Scientist: The target is a flavin reductase from a Micromonospora species, possibly just one domain, and the binder is a nanobody.

Target: MPRYRPHVAARPSWRCRVCGAAWPCSPARLALLGEYRENRTGLLIYLGTLMYEATVDLAELNGQVVPDGLADRFLNWARAR

Starting design: DVQLVESGGGLVQAGGSLRLSCAASGFTFSRSTMYWGRQAPGKGREWVSGITPGGLVTAYASSVKGRFTISRDNAKNTLYLQMNNLKPEDTALYYCVKDKDRAGHPEELSDETAYWGQGTQVTVSS

Predicted structure:
């Protein structure tokens, strides 16, 4: 069975399919912290892999310009936890 | 066709160092999350370390953290594992691992979720 994470990113926009906010939205962050409570290392690999995918998608949407702040958006909120 | 060829294994005394290499071909290496896995005698395969495509995020199993360093050279399509302060319990067949379509779940790596090389043997004597 898939995990219960309804707040997932749409590609290529990387907006949440449920709330429309930039993914990972607040509900997605909380769900991920809970799911990876005992595996923060795995969470960081997952988010880093997704950040790279998002970098490619978002650059294509923005005329090959990579948005800034992707590390804060995808990774840095998870590192301190 | 994905090919992963490990090298650099050998016999080493406890406290010693080895550097493993993995030559990758048949896919876009620079876009792939890569891992090292290992299998000790009589045990199942376990993940050891992982690195994201840009190299920004690295990860280690608790048993090797602080002693092993994963790195990659995307220009040479090569994955590395620097192993320092080796212990007899590090004795294992070490595998280069490419994730198929799943991200961030190194504990779920299997023949169905990843491509595995043939492995390079590391033997640590006391």
């Amino acid at each position: 069975m898939p995990r219960y994470r309804p707040h997932v990113a749409a590609r290529p926009s990387w907006r949440c399919r449920v709330c429309g906010a930039a993914w990972p939205c607040s509900p997605a962050r909380l769900a991920l912290l809970g799911e990876y409570r005992e595996n923060r290392t795995g969470l960081l690999i997952y988010l880093g892999t997704l950040m790279y995918e998002a970098t490619v998608d978002l650059a294509e949407l923005n005329g090959q310009v990579v948005p800034d702040g992707l590390a804060d958006r995808f990774l840095n909120w998870a590192r301190a936890r | 066709d994905v090919q992963l060829v490990e090298s650099g294994g050998g016999l080493v005394q406890a406290g010693g160092s080895l550097r493993l290499s993995c030559a990758a071909s048949g896919f876009t290496f620079s876009r792939s999350t890569m891992y090292w896995g290992r299998q000790a005698p009589g045990k199942g395969r376990e993940w050891v370390s992982g690195i994201t495509p840009g190299g920004l995020v690295t990860a280690y199993a608790s048993s090797v953290k602080g002693r092993f360093t994963i790195s990659r050279d995307n220009a040479k399509n090569t994955l590395y594992l620097q192993m320092n302060n080796l212990k007899p319990e590090d004795t294992a067949l070490y595998y280069c691992v490419k994730d198929k379509d799943r991200a961030g779940h190194p504990e779920e790596l299997s023949d169905e979720t990843a491509y595995w090389g043939q492995g390079t043997q590391v033997t640590v004597s006391s």

How does it sit?

Colleague: Every structure and binding effect here is computed, not measured. Numbering runs sequentially along each chain, without an antibody scheme. The nanobody lies along the target helix spanning T41 to V56. Its CDR2 covers target L44, I45, G48, M51, Y52 and nearby L75, while its CDR1 reaches I45, T49 and Y52. CDR3 forms hydrogen bonds to target Y36 and N39 and a salt bridge to R3.

Scientist: What happens with S30→V and A103→V? Binder S30 grazes target Y52, and A103 rests against T49.

Colleague: The pair is predicted to improve binding and becomes the baseline. V30 still only grazes Y52, but V103 reaches Y46 as well as T49. Binder P53 gains T49, while R31 loses Y52. The larger nonpolar surface at 103 may help, though neither mutation is isolated.

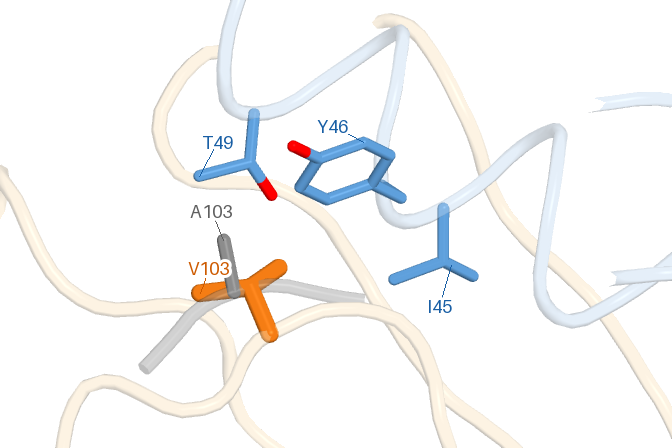
A103→V beside target I45, Y46 and T49, with the old side chain gray, the new one orange and target residues blue. These views use one predicted model apiece and draw its polar contacts as dashes; only those that persist from model to model count as bonds in the text.

Scientist: And T33→Q, G104→H and H105→I? T33 hydrogen-bonds to target T49, G104 lightly brushes the region from Y36 to Y46, and H105 lies against Y36 with a hydrogen bond.

Colleague: The calculation strongly disfavors them and finds no reliable pose. Isoleucine cannot reproduce the histidine's hydrogen bond, and glutamine may be too long to keep the threonine's, but their effects can't be separated.

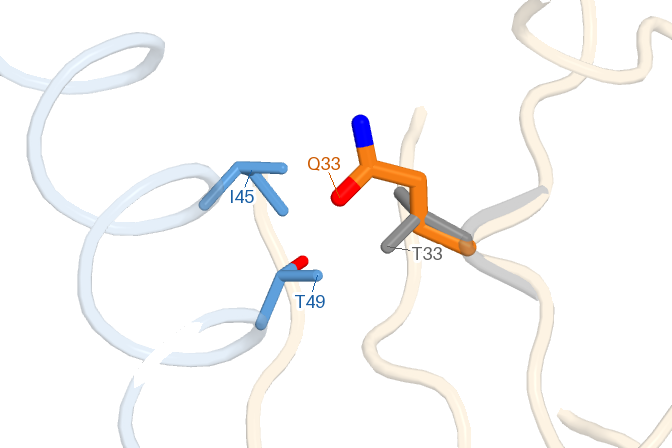
T33→Q overlaid on the baseline pose, with target I45 and T49.

Scientist: What about Y35→L with T52→S? Both original residues touch target I45, and T52 also meets G48.

Colleague: Predicted binding is reduced, and the placement becomes uncertain. Both side chains shrink, so poorer coverage of the hydrophobic I45 is a possible cause.

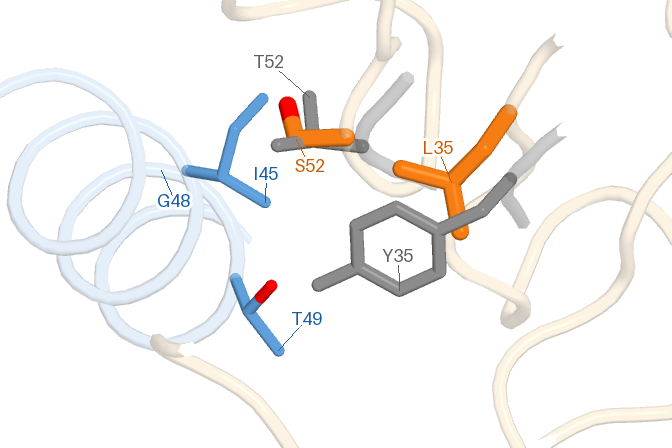
T52→S and Y35→L near target I45, G48 and T49.

Scientist: Next is R102→H with G104→R. R102 has no steady partner, and G104 makes only those glancing contacts.

Colleague: This design comes out ahead in the prediction and is carried forward. R104 forms a salt bridge with target E35, a backbone hydrogen bond with Y36, and both a hydrogen bond and close packing with Y46. H102 meets T49 and hydrogen-bonds to E53. Binder R31 regains Y52, L56 gains L75 and H105 gains E35, while the new V103 and P53 contacts disappear. Both mutations plausibly help by offering hydrogen-bond donors to the target's glutamates.

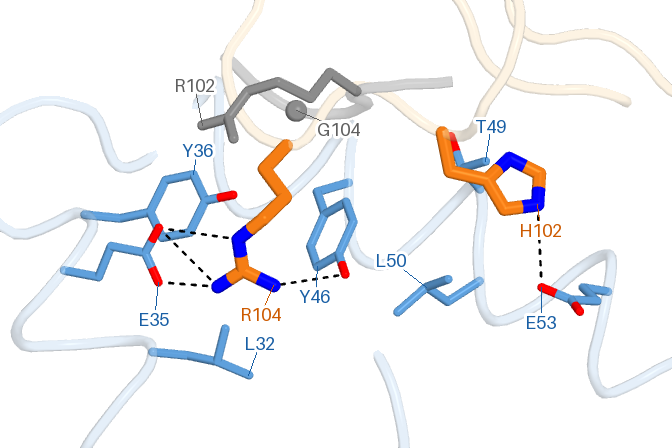
G104→R and R102→H among target E35, Y36, Y46, T49 and E53.

Scientist: How do R31→K and T52→K fare? R31 leans on target Y52, and T52 on I45 and G48.

Colleague: The predicted effect is strongly negative, with no dependable pose. R31→K keeps its charge, so I suspect the other mutation more: it puts a long, charged chain where threonine fits against an uncharged helix surface.

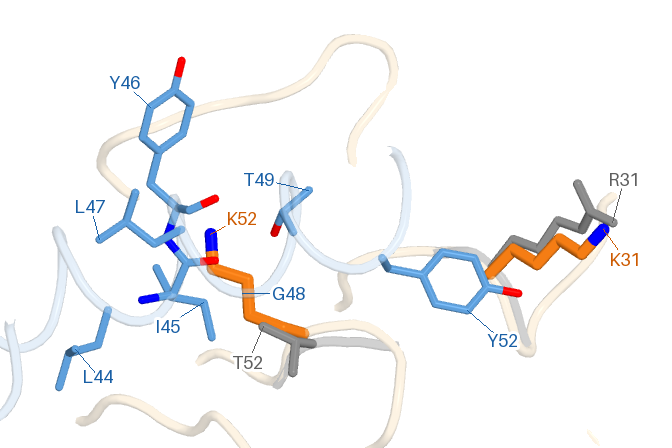
T52→K and R31→K superposed on the baseline pose, near target I45, G48, T49 and Y52.

Scientist: And A59→D alone? The alanine touches target T41 and I45.

Colleague: It is favored by the calculation and joins the baseline. D59 keeps I45 and hydrogen-bonds to the backbone of G42. Near the start of a helix, backbone NH groups often lack partners, which may suit a carboxylate. Binder W47 and P106 also pick up T41 and H102 gains Y46, while L56 loses L75.

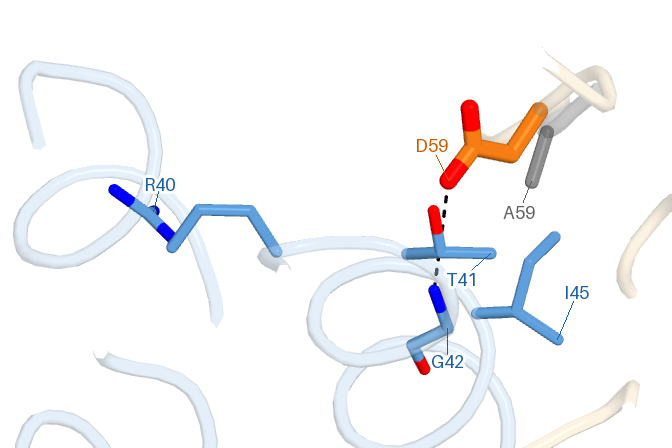
A59→D beside target R40, T41, G42 and I45.

Scientist: Consider T52→H with R104→K. T52 covers target I45 and G48, and R104 engages E35, Y36 and Y46.

Colleague: That falls far behind in the prediction. K104 keeps the salt bridge and backbone bond but loses the hydrogen bond to Y46. H52 keeps I45 but loses G48. Binder Y35, W47 and V57 shed contacts too, despite gains at P53 and D59. Histidine may be too bulky here, and lysine lacks arginine's broad array of donors; either could matter.

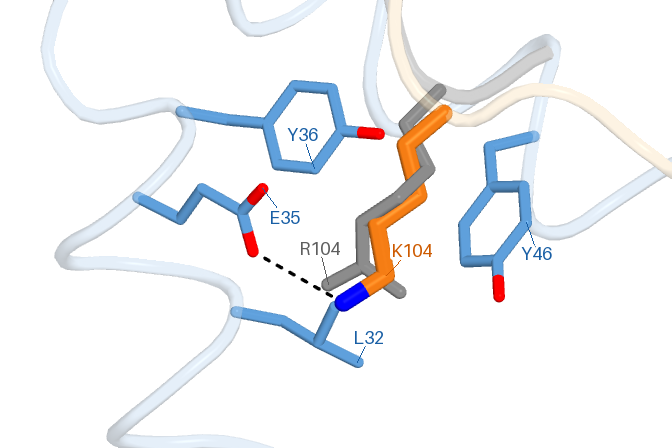
R104→K with target L32, E35, Y36 and Y46.

Scientist: What of T58→D and H105→M? T58 skims target I45, while H105 nestles against E35 and Y36 and now hydrogen-bonds to E35.

Colleague: They are predicted to impair binding severely, leaving no trustworthy pose. Methionine cannot donate that hydrogen bond, and aspartate adds charge near hydrophobic I45, so both are suspects.

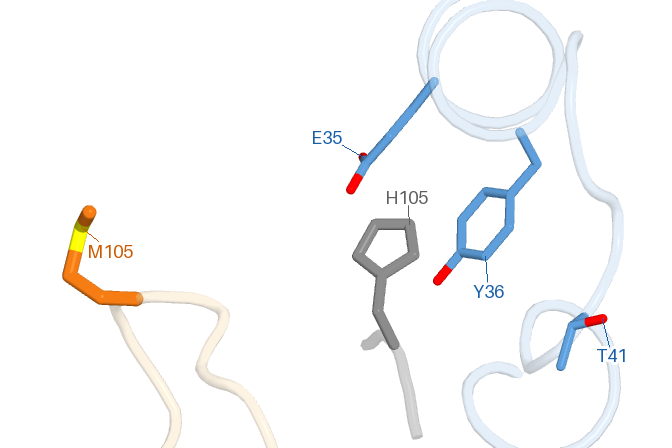
H105→M placed on the baseline pose, with target E35, Y36 and T41.

Scientist: And V30→I with H105→P? V30 is at the fringe of target Y52, and H105 has those same E35 and Y36 contacts.

Colleague: Predicted binding drops sharply, and the pose is unresolved. Proline removes the donor and constrains the loop backbone. With V30 so peripheral, losing the histidine seems the likelier cause.

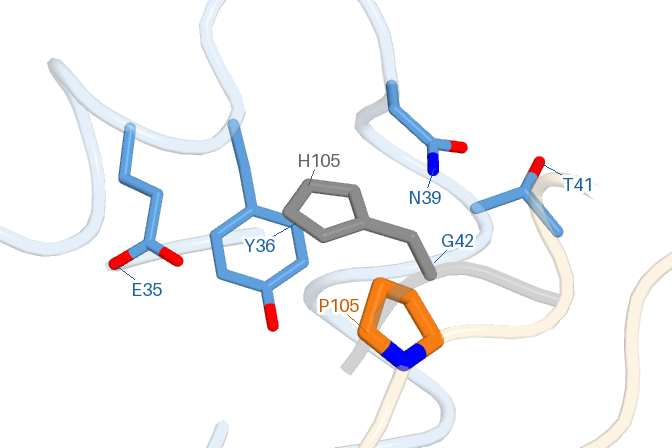
H105→P near target E35, Y36, N39, T41 and G42.

Scientist: Suppose we take V30→S, H102→R and R104→Y. V30 grazes target Y52, H102 touches Y46, T49 and L50 and bonds to E53, and R104 holds E35, Y36 and Y46.

Colleague: The combination is heavily disfavored by the calculation, with no convincing placement. Two mutations restore starting residues, and arginine at 102 had no steady partner there. Tyrosine at 104 also cannot form the salt bridge, so both CDR3 anchors are probably compromised.

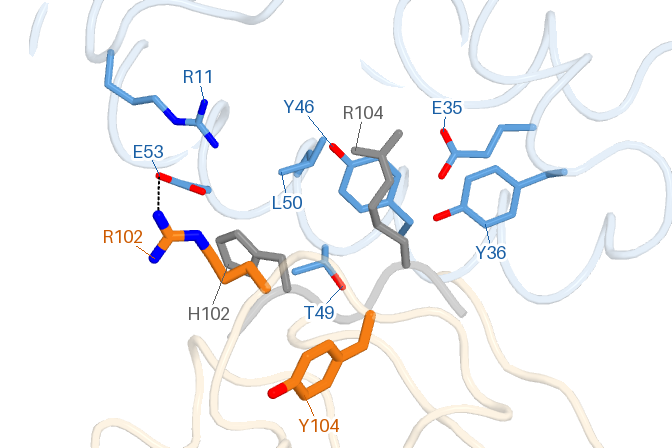
H102→R and R104→Y among target E35, Y36, Y46, T49, L50 and E53.

Scientist: How about R31→I, T33→S and R104→K? R31 meets target Y52, T33 bonds to T49, and R104 has its E35, Y36 and Y46 network.

Colleague: The predicted effect is large and negative, and no pose is reliable. Serine keeps a hydroxyl and lysine a positive charge, but that evidently isn't enough in this combination. Lysine at 104 again falls under suspicion without being isolated.

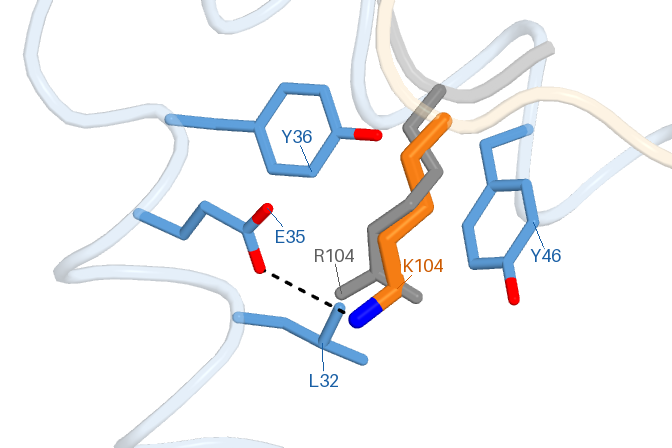
R104→K alongside target L32, E35, Y36 and Y46.

Scientist: Then V57→H and P106→Y? V57 sits among target L44, I45 and L75, and P106 against T41 and G42.

Colleague: This design comes out far behind in the prediction, without a settled pose. Histidine may be too polar for that aliphatic patch. Tyrosine could crowd the helix and also gives up proline's hold on the loop's shape.

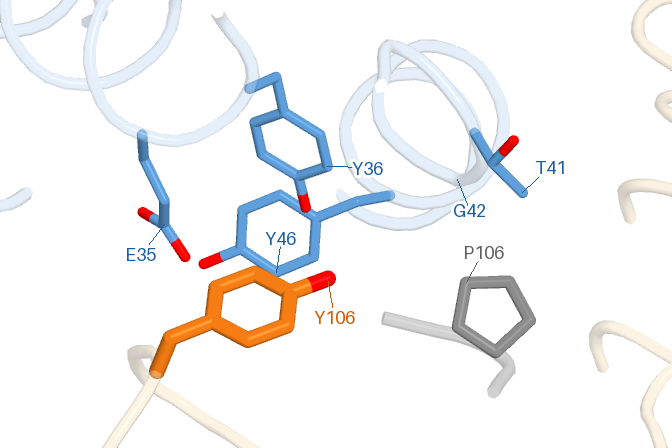
P106→Y overlaid on the baseline pose, near target Y36, T41, G42 and Y46.

Scientist: What does E107→Y do by itself? In this baseline, the glutamate only brushes target N39 and T41.

Colleague: Predicted binding is greatly reduced. Y107 lies against N39 and binder D59 gains T41, but W47 and P106 lose T41 and H102 loses Y46. The ring may displace its neighbors, although these contacts hardly explain so large a drop.

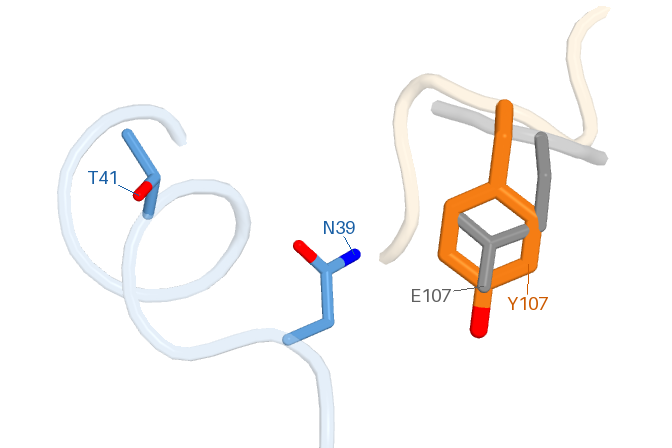
E107→Y beside target N39 and T41.

Scientist: Now I51→T, L56→Y and D59→A. I51 skims target I45, L56 skims M51 and L75, and D59 touches I45 and bonds to the G42 backbone.

Colleague: Predicted binding is improved, making this the baseline. Y56 settles against target M51 and Y52, T51 has no steady contact, and A59 keeps I45. Binder W47 gains I45 and T52 gains T49, while P106 loses T41. The broad aromatic ring at 56 is a plausible contributor, but it isn't tested alone. The aspartate's hydrogen bond appears dispensable in this setting.

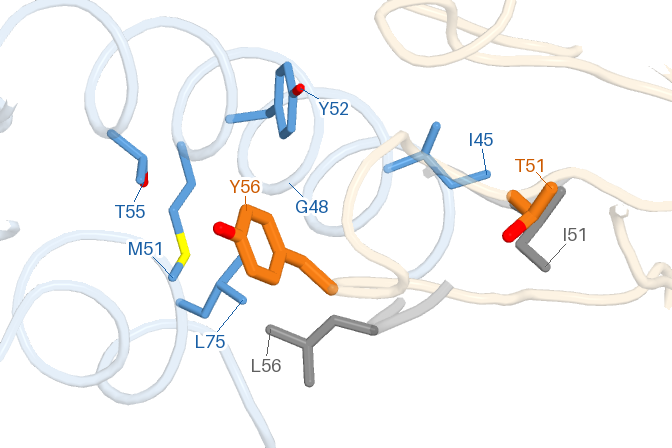
L56→Y and I51→T near target I45, M51, Y52 and L75.

Scientist: What about E107→Y on this baseline, where the glutamate hydrogen-bonds to target N39?

Colleague: Predicted binding is essentially unchanged, so E107 stays. Tyrosine trades the hydrogen bond for packing against N39, with no losses elsewhere. The earlier penalty therefore seems to depend on the surrounding residues.

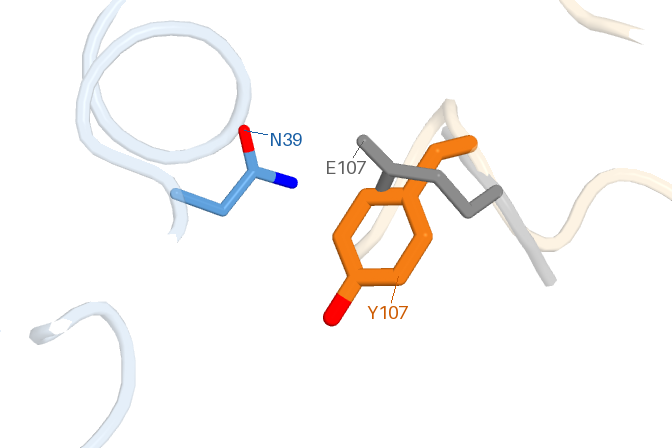
E107→Y next to target N39.

Scientist: And T52→I with E107→F? T52 now touches target I45, G48 and T49, and E107 bonds to N39.

Colleague: The calculation disfavors this pair by a wide margin and gives no credible pose. Since this baseline tolerates an aromatic at 107, isoleucine is the stronger suspect, perhaps being too large for the space over G48. Phenylalanine lacks tyrosine's hydroxyl, though, and could contribute.

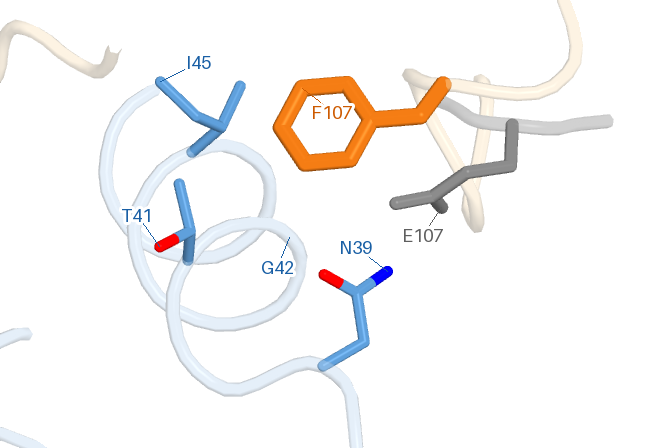
E107→F near target N39, T41, G42 and I45.

Scientist: What happens with Y35→N and V57→I? Y35 touches target I45, and V57 touches L44, I45 and L75.

Colleague: The predicted effect is about neutral, and the baseline stands. I57 keeps valine's partners, N35 has no steady contact, and binder H102 loses L50. The patch seems to accept another branched aliphatic residue. Unless the two effects cancel, the ring at 35 is expendable, which would point toward T52→S in the earlier pairing with Y35→L.

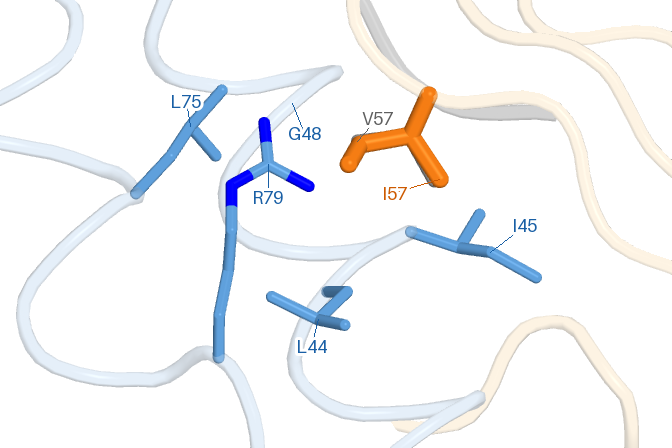
V57→I among target L44, I45, G48, L75 and R79.

Scientist: And P53→Y with R104→S? P53 rests on target Y52, and R104 engages E35, Y36 and Y46.

Colleague: These are predicted to impair binding greatly, and the pose is uncertain. Serine has neither the charge nor the reach of arginine, while replacing proline may reshape CDR2.

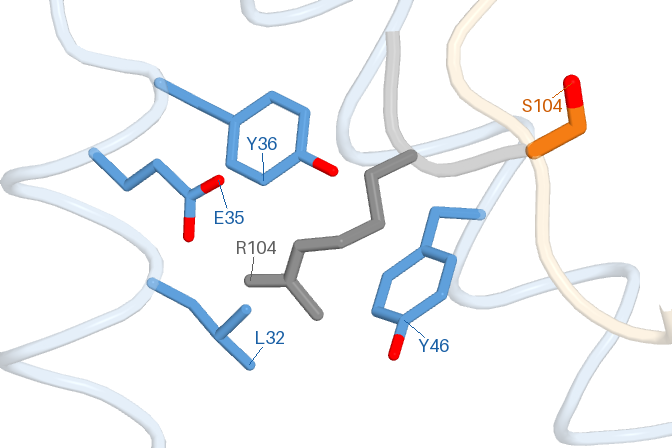
R104→S superposed on the baseline pose, with target L32, E35, Y36 and Y46.

Scientist: Which design is best overall?

Colleague: The one that introduces I51→T, L56→Y and D59→A. It comes out far ahead of the start in the prediction, with a confidently modelled interface. Its net mutations are S30→V, I51→T, L56→Y, R102→H, A103→V and G104→R, with position 59 back to alanine.

Final design: DVQLVESGGGLVQAGGSLRLSCAASGFTFVRSTMYWGRQAPGKGREWVSGTTPGGYVTAYASSVKGRFTISRDNAKNTLYLQMNNLKPEDTALYYCVKDKDHVRHPEELSDETAYWGQGTQVTVSS

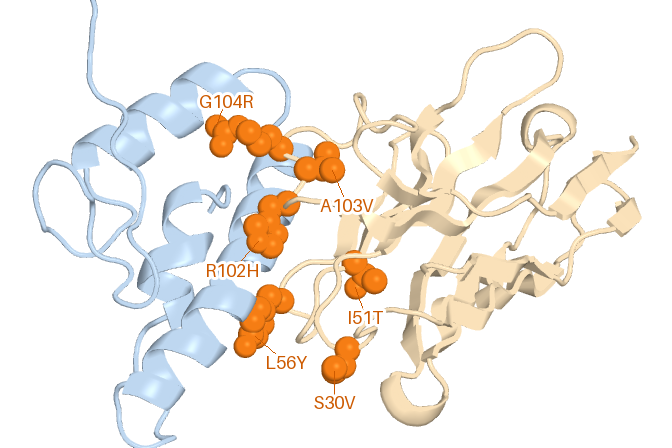
The final complex, with the target pale blue, the binder pale orange and side chains that differ from the start as orange spheres.

Scientist: So what does this target want from a binder?

Colleague: The predictions favor hydrogen-bond donors in CDR3: arginine at 104 for target E35, Y36 and Y46, histidine at 105 for E35 and Y36, and histidine at 102 for E53. Along the helix, they favor compact threonines at binder 33 and 52, valine or isoleucine at 57 against target L44, I45 and L75, and tyrosine at 56 against M51 and Y52. Binder 35 and 59 look more flexible, and 107 accepts tyrosine only in some surroundings.

The changes to avoid are replacing binder T52, R104 or H105, even with a similar residue such as lysine at 104, and exchanging P53 or P106 for a bulky ring. Every design doing so falls behind in the prediction, though each also carries other mutations, so the evidence is firmer for the combinations than for any one position.